Mutating a minibinder against an acyl-CoA thioesterase

The target was an acyl-CoA thioesterase from Actinomycetes.

Target sequence: MTSQVSQPTQRAEKLTFPVPIRWSDQDANGHVNNARILTLVEEGRIQAGYRWWGANPDESSPRVVRAMSVDYRNAVHYGPETTIDVWISRIGTTSYTVSQELFQQGRSCVSAEVVIVILDRDTRQPLALPESIRETLHANLFSDQTPQN

Starting binder sequence: QKKDDDDDDYPSGRQFILTFYDEDGDEFELVFTVYGGYVTILGSHVDFPNLFDYIINFLEENGIDYDDEDEEIIKEFIREMEEYAEEYRRRR

Co-folded model of the target and the binder:
């Protein structure tokens, strides 16, 4: 049963970026190690931020990672083309979630859910998302995560 | 002994990370590995009923300020880890 559940989310497409892997990113097991994978995931978020907010995405109030979960599904290797998809998957009052998925050879290797909060520069407490940021987040919301009825 | 475990040496699974910053901007990162009835963090095994207090004690011992909103974020994060732990048990 398909449902027109909830808000008709704008069908924003996920952003996709190439993520170059260097030979030296591999560890002794022949895999790109998990610490390096986290830096590739971070690079994807940075590139998406430039698309969403321009060259200075942190100019008003700091955006920080508060919570992150990473699912390591398949090993990542040097050689094959590697890309990462990046999208907004949830918008809250003081936070939003960036979802990311890294692919090699058409295979999902890593997925990540990253909760970002915007902090008041002076108090360092979570700040309600400014309207302009909310508008950009909504324009890039991709929520076809099949929350079924 | 471990030849058939080469793919098992790949750190498959799910990693959970909380990050806090003190007034000086120093980063404090808590990395959790979730199993069916407990998590590991900072080299310790912590059962889920004790996890909230463990995290709060860590923040207080390190002089990291937190507020009610941080507590709610932590509680929700623990709930997500519990959900993953239940999923983990079903796969076994």
């Amino acid at each position: 049963m398909t449902s027109q559940v909830s808000q008709p989310t704008q069908r924003a497409e996920k952003l996709t970026f190439p993520v170059p892997i260097r030979w030296s990113d591999q560890d002794a097991n022949g895999h790109v190690n998990n610490a390096r994978i986290l830096t590739l995931v971070e690079e994807g978020r940075i590139q998406a931020g430039y698309r969403w907010w321009g060259a200075n995405p942190d100019e008003s109030s700091p955006r920080v990672v508060r919570a992150m979960s990473v699912d390591y599904r398949n090993a990542v290797h040097y050689g094959p083309e590697t890309t990462i998809d990046v999208w907004i998957s949830r918008i809250g009052t003081t936070s939003y979630t960036v979802s990311q998925e890294l692919f090699q050879q058409g295979r999902s290797c890593v997925s990540a859910e990253v909760v970002i909060v915007i902090l008041d520069r002076d108090t360092r407490q979570p700040l309600a998302l400014p309207e302009s940021i909310r508008e950009t987040l909504h324009a890039n919301l991709f929520s076809d995560q099949t929350p079924q009825n | 002994q471990k030849k058939d475990d080469d793919d098992d040496d790949y750190p498959s699974g799910r990693q959970f990370i909380l990050t806090f910053y003190d007034e000086d901007g120093d980063e404090f990162e808590l990395v959790f590995t979730v199993y069916g009835g407990y998590v590991t963090i900072l080299g310790s095994h912590v059962d889920f009923p004790n996890l909230f207090d463990y995290i709060i004690n860590f923040l207080e011992e390190n002089g990291i300020d937190y507020d009610d909103e941080d507590e709610e974020i932590i509680k929700e994060f623990i709930r997500e880890m519990e959900e993953y732990a239940e999923e983990y048990r079903r796969r076994r």

All structures and binding effects described here were computed, not measured, so read them as predictions.

1. The first candidate carried D7→E/T19→N, and predicted binding was reduced relative to the starting design, which remained the baseline. Binder loop position 7 had no stable contact with either side chain. In the binder's first strand, N19 kept threonine's backbone hydrogen bonding with target R66 and added a bond to the backbone of target V65. Binder Y10 switched its hydrogen bond from target N74 to N34. These contacts did not readily explain the decline.

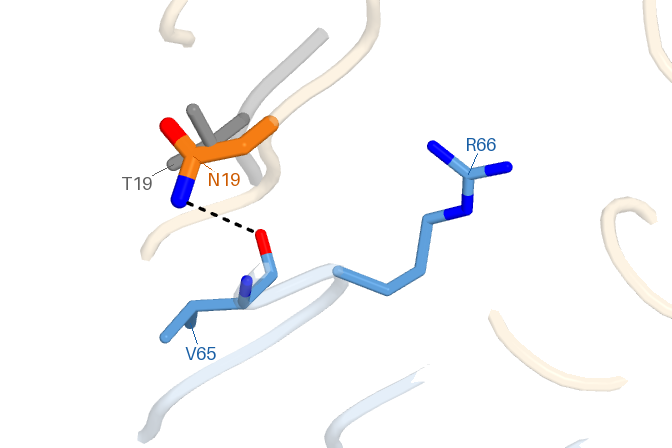
T19→N beside target V65 and R66, with the old side chain in gray, the new one in orange and target residues in blue. Throughout, dashed lines are the polar contacts of just the one model drawn; only those that persist from model to model count as bonds in the text.

2. With I17→V/Y21→E, predicted binding was greatly reduced, and the pair was discarded. In the baseline's first strand, I17 had paired with the backbone of target M68 and rested against that residue, while Y21 lay against target V64. The candidate could not be placed reliably on the target. Shortening one side chain and putting a charge beside a valine may have weakened hydrophobic packing, but neither mutation was tested alone.

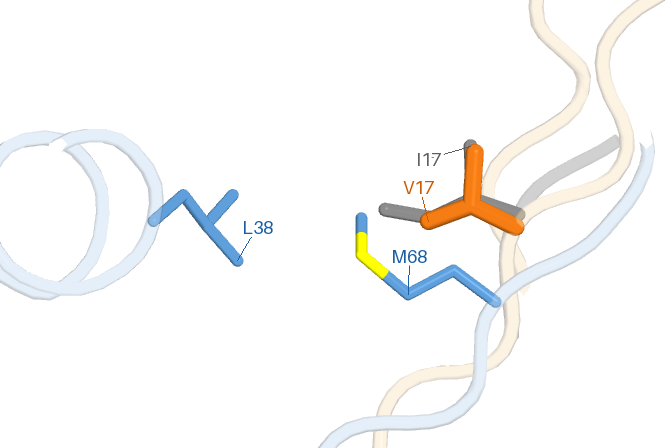
I17→V, shown with target L38 and M68.

3. Y10→M/F16→Q reduced predicted binding, so the starting design stayed in place. Binder loop residue Y10 had nestled against target H31, Y72, N74 and A75 and hydrogen-bonded to the N74 backbone; methionine made no lasting contact. On the binder strand, Q16 still touched target S69, as phenylalanine had. The likelier cause was therefore the loss of the flat ring at position 10.

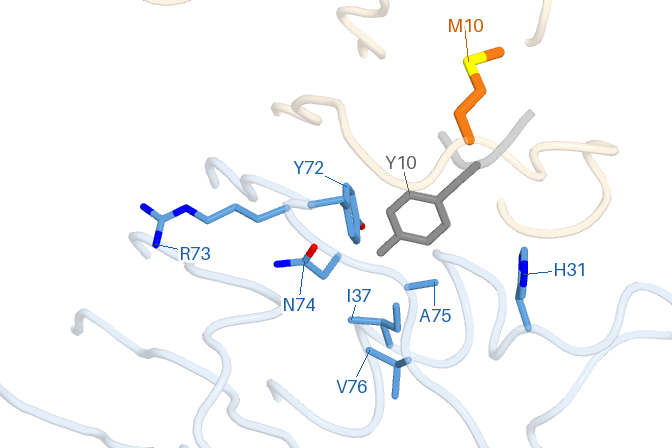
Y10→M and the surrounding target residues, including H31, Y72, N74 and A75.

4. After F16→Y/D70→Q, predicted binding was essentially unchanged, and the baseline was kept. Binder Y16 preserved the packing against target S69. In the binder's second helix, neutral Q70 leaned on target R66 where aspartate had formed a salt bridge. Among other shifts, binder R14 gained a salt bridge with target D71, and binder L18 left target A67. Gains and losses may have roughly cancelled.

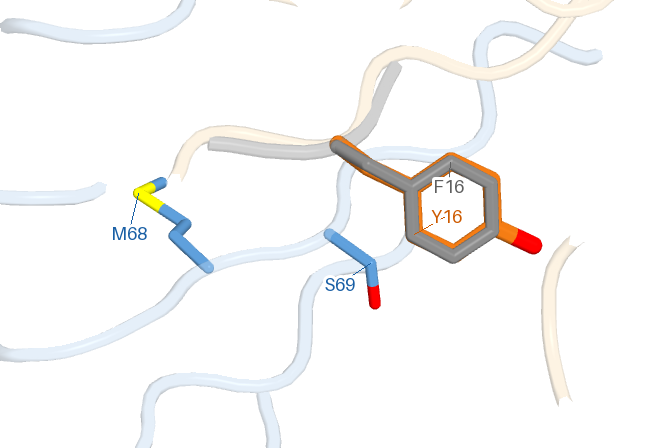
F16→Y next to target M68 and S69.

5. The pair Y10→F/L18→M improved predicted binding and became the baseline. Lacking a hydroxyl, binder F10 gave up the hydrogen bond to target N74, yet it kept tyrosine's packing partners and added target R73. On the strand, flexible M18 reached target R66 as well as A67. Binder E69 gained a hydrogen bond to target T94, while binder I17 lost its packing against target M68. Either mutation could have driven the improvement, but together with candidate 3 it suggested that the ring at position 10 mattered more than the hydroxyl.

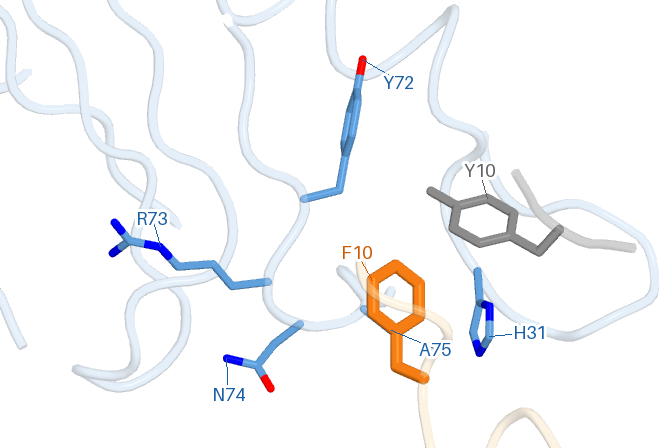
Y10→F among target H31, Y72, R73, N74 and A75, with the old binder overlaid on the new pose.

6. Q15→M/E23→D came next; predicted binding was reduced, and neither mutation was retained. Binder strand residue Q15 had hydrogen-bonded to target Y72. Methionine kept the backbone pairing with target V70 but offered Y72 only packing. Binder loop position 23 merely grazed the target near T123 and R124 before and after, so the loss of glutamine's polar bond was the more plausible cause.

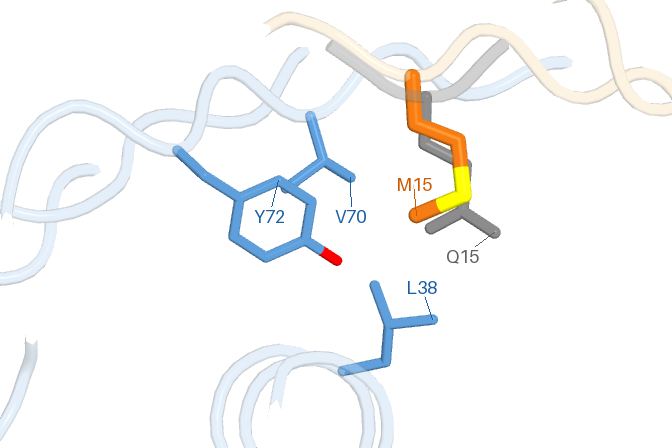
Q15→M near target L38, V70 and Y72.

7. The candidate with S12→Y/Y21→I showed reduced predicted binding and was set aside. Despite its size, tyrosine at binder loop position 12 only brushed target Y72, while I21 on the strand still met target V64. Nearby, binder F10 lost contact with target H31, and binder D9 came against target N29. The loop may have been disturbed, or isoleucine may have covered V64 less well than a ring; the contacts did not settle which.

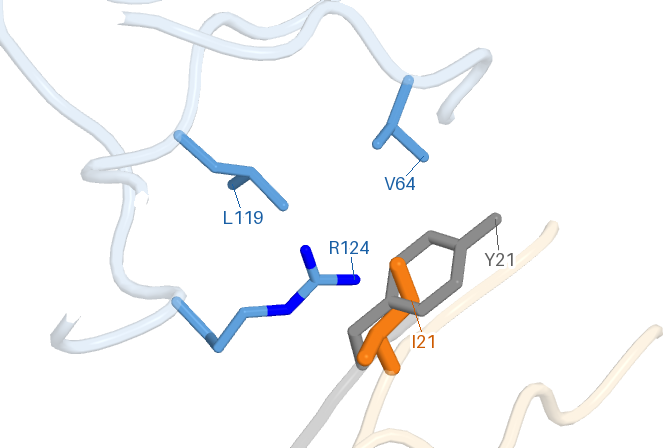
Y21→I with target V64, L119 and R124.

8. With D7→E/D65→Y, predicted binding was improved, and both mutations entered the baseline. Binder position 7 again stayed free of any lasting contact. In another binder loop, D65 had touched only target Q125, whereas Y65 also lay against P126. Aromatic rings pack well against proline, which made Y65 the likelier contributor, although its effect was not isolated.

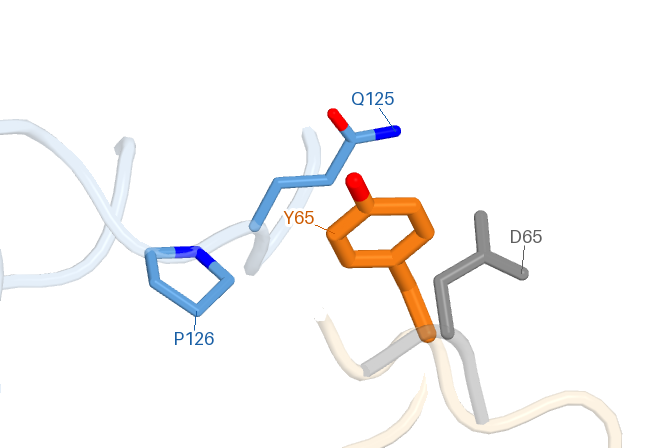
D65→Y alongside target Q125 and P126.

9. K3→D/G13→M sharply reduced predicted binding, leaving the baseline as it was. Binder loop position 3 had no persistent partner in either form. At position 13, just before the binder strand, methionine kept glycine's backbone bond to target Y72 and added packing against it. However, binder T19 lost part of its hydrogen bonding to target R66, and binder D67 parted from target P126. Glycine allows backbone shapes that other residues resist, so replacing it may have cost more than the new contact returned.

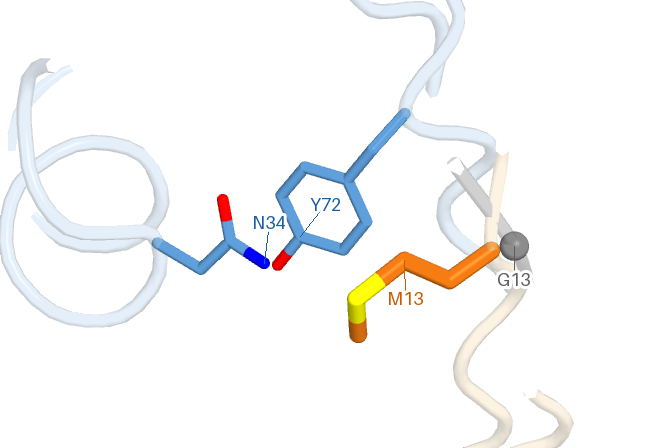
G13→M, shown with target N34 and Y72.

10. For I17→F/E69→Y, predicted binding was greatly reduced, and the candidate was dropped. From the binder's second helix, E69 had sat against target G92, T93 and T94, hydrogen-bonding to the backbone from T93 to S95 and to the T94 and S95 side chains. A carboxylate suits such a cluster of donors. Tyrosine lost that network and lay against target R66 instead. Binder F17 gained packing with target L38, M68 and V70, but the binder shifted and its M18 lost contact with target R66 and A67. The missing network was a likely cause, though the bulk of F17 may have contributed.

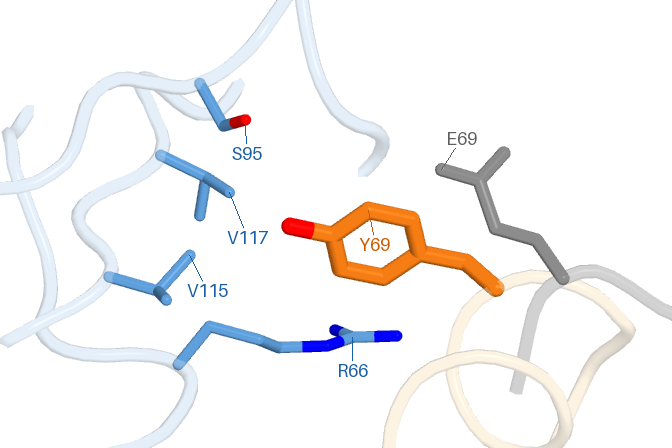
E69→Y with target R66, S95, V115 and V117, the old binder superimposed on the new pose.

11. G13→A/Y65→F gave reduced predicted binding and was not carried forward. Binder A13 retained the backbone bond to target Y72, but F65 no longer held target Q125 and P126. The binder moved, its R14 losing the bond to target S69 and its M18 losing its packing, although new contacts formed elsewhere. Either the added methyl at position 13 or the missing hydroxyl at position 65 could have been responsible.

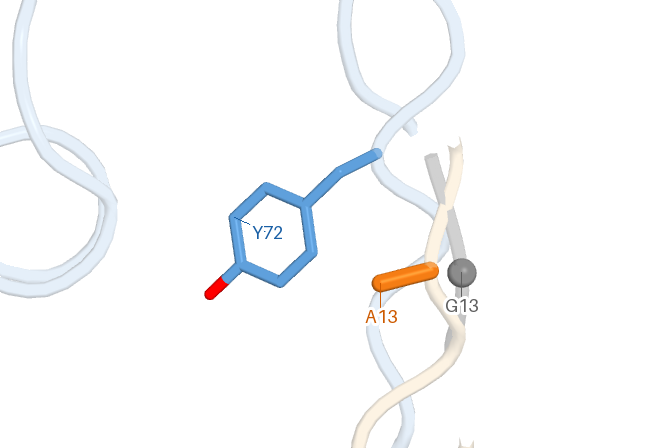
G13→A beside target Y72.

12. When R14→F/F77→W was introduced, predicted binding was strongly reduced, and the baseline stood. On the binder strand, F14 lay against target V70 and D71 but could not reproduce arginine's hydrogen bond to S69. In the binder's second helix, F77 had covered target A67 and M68, whereas tryptophan found no stable contact, perhaps because it was too large to fit there. Binder Y21 also lost target V64, and binder Y65 lost target P126. Both mutations may have done harm.

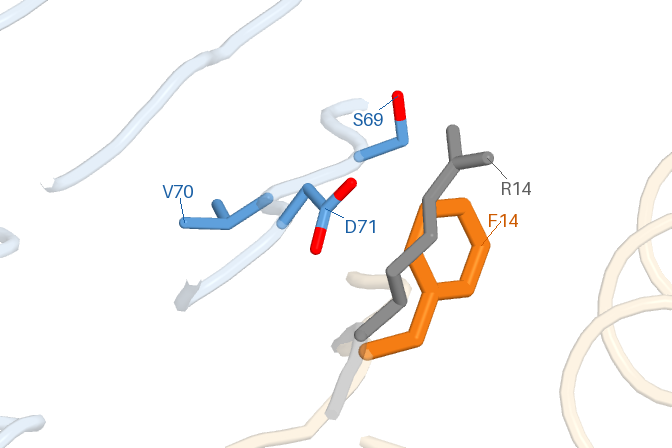
R14→F near target S69, V70 and D71.

13. Q15→L/D22→E left predicted binding greatly reduced, and both were rejected. No dependable bound arrangement emerged, so only the old contacts offered clues. Binder strand residue D22 had scarcely reached target R124, while Q15 had bonded to the target V70 backbone and to Y72. Leucine cannot replace glutamine's side-chain hydrogen bond. As in candidate 6, the result pointed to a need for a polar group at position 15, without proving it.

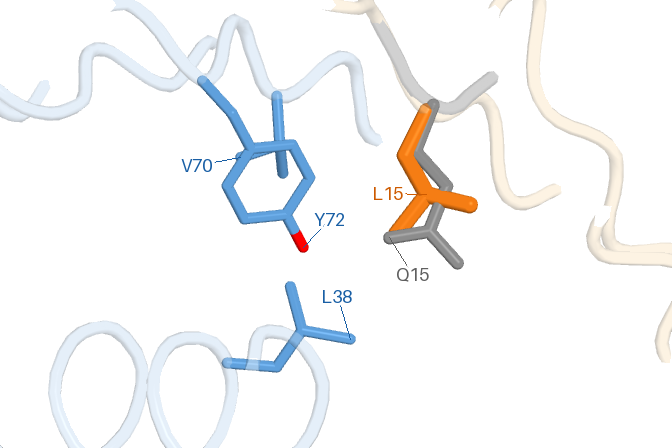
Q15→L among target L38, V70 and Y72.

14. With D5→S/T19→N, predicted binding was improved, making this candidate the baseline. Binder loop position 5 shed a negative charge but had no lasting target contact either way. Binder N19 again added a hydrogen bond to the target V65 backbone, a good partner for an amide, and kept its bonds to R66, while binder M18 slipped off R66. The same mutation had accompanied a decline in candidate 1. Its partner mutation or the changes adopted since may have made the difference; the added bond alone could not explain both outcomes.

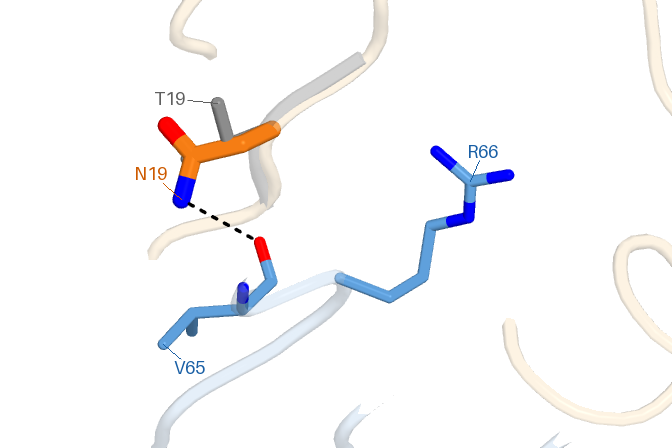
T19→N next to target V65 and R66.

15. The combination G13→M/R14→K greatly reduced predicted binding and was not kept. Binder M13 again rested on target Y72, and K14 kept the contact with target D71 but lost arginine's hydrogen bond to S69. Farther along the binder strand, M18 left target A67, F20 left target R66, and N19 lost some of its bonding to R66. New salt bridges from binder D67 and E69 to that arginine evidently did not compensate. Every replacement of G13 had accompanied a decline, suggesting a preference for glycine, though each came with another mutation.

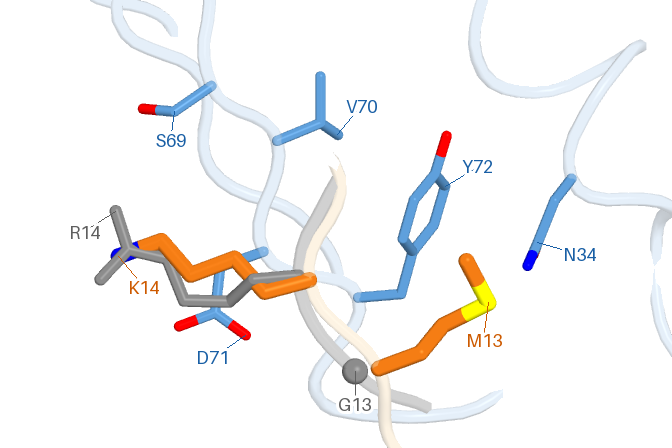
G13→M/R14→K with target N34, S69, V70, D71 and Y72.

The best design overall was candidate 14, carrying D5→S/D7→E/Y10→F/L18→M/T19→N/D65→Y. Its predicted binding was greatly improved over the start, and its interface was modeled with confidence.

Final binder sequence: QKKDSDEDDFPSGRQFIMNFYDEDGDEFELVFTVYGGYVTILGSHVDFPNLFDYIINFLEENGIYYDDEDEEIIKEFIREMEEYAEEYRRRR

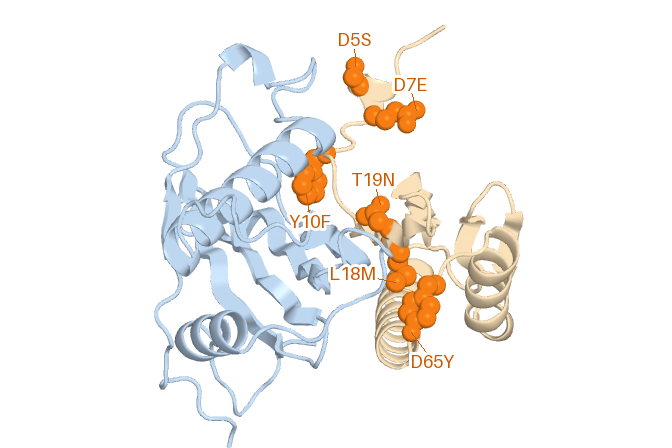
The whole final complex, with the target in pale blue, the binder in pale orange and side chains that differ from the start as orange spheres.

For this target, the predictions favored a binder strand laid along a target strand, with binder positions 13, 15, 17 and 19 pairing backbone to backbone with target Y72, V70, M68 and R66. They favored glycine at 13, arginine at 14 to bond with target S69, and glutamine at 15 to bond with target Y72. The best design had hydrophobic isoleucine and methionine at 17 and 18, and rings at 20 and 21 against target R66 and V64. Position 16 appeared to accept phenylalanine or tyrosine, while the value of asparagine at 19 remained uncertain.

Around that strand, the predictions favored an aromatic ring at binder position 10 against target H31 and R73 to A75, tyrosine at 65 against target Q125 and P126, glutamate at 69 for the donors of target T93 to S95, and phenylalanine at 77 over target A67 and M68. Binder I73 and D70 also engaged target R66, although the D70 salt bridge seemed replaceable.

Because mutations came in pairs, these preferences are inferences. Within that limit, the predictions argued against adding a side chain at binder position 13, removing the ring at 10 or 21, enlarging the ring at 77, or trading the hydrogen bonds at 14, 15 and 69 for packing alone.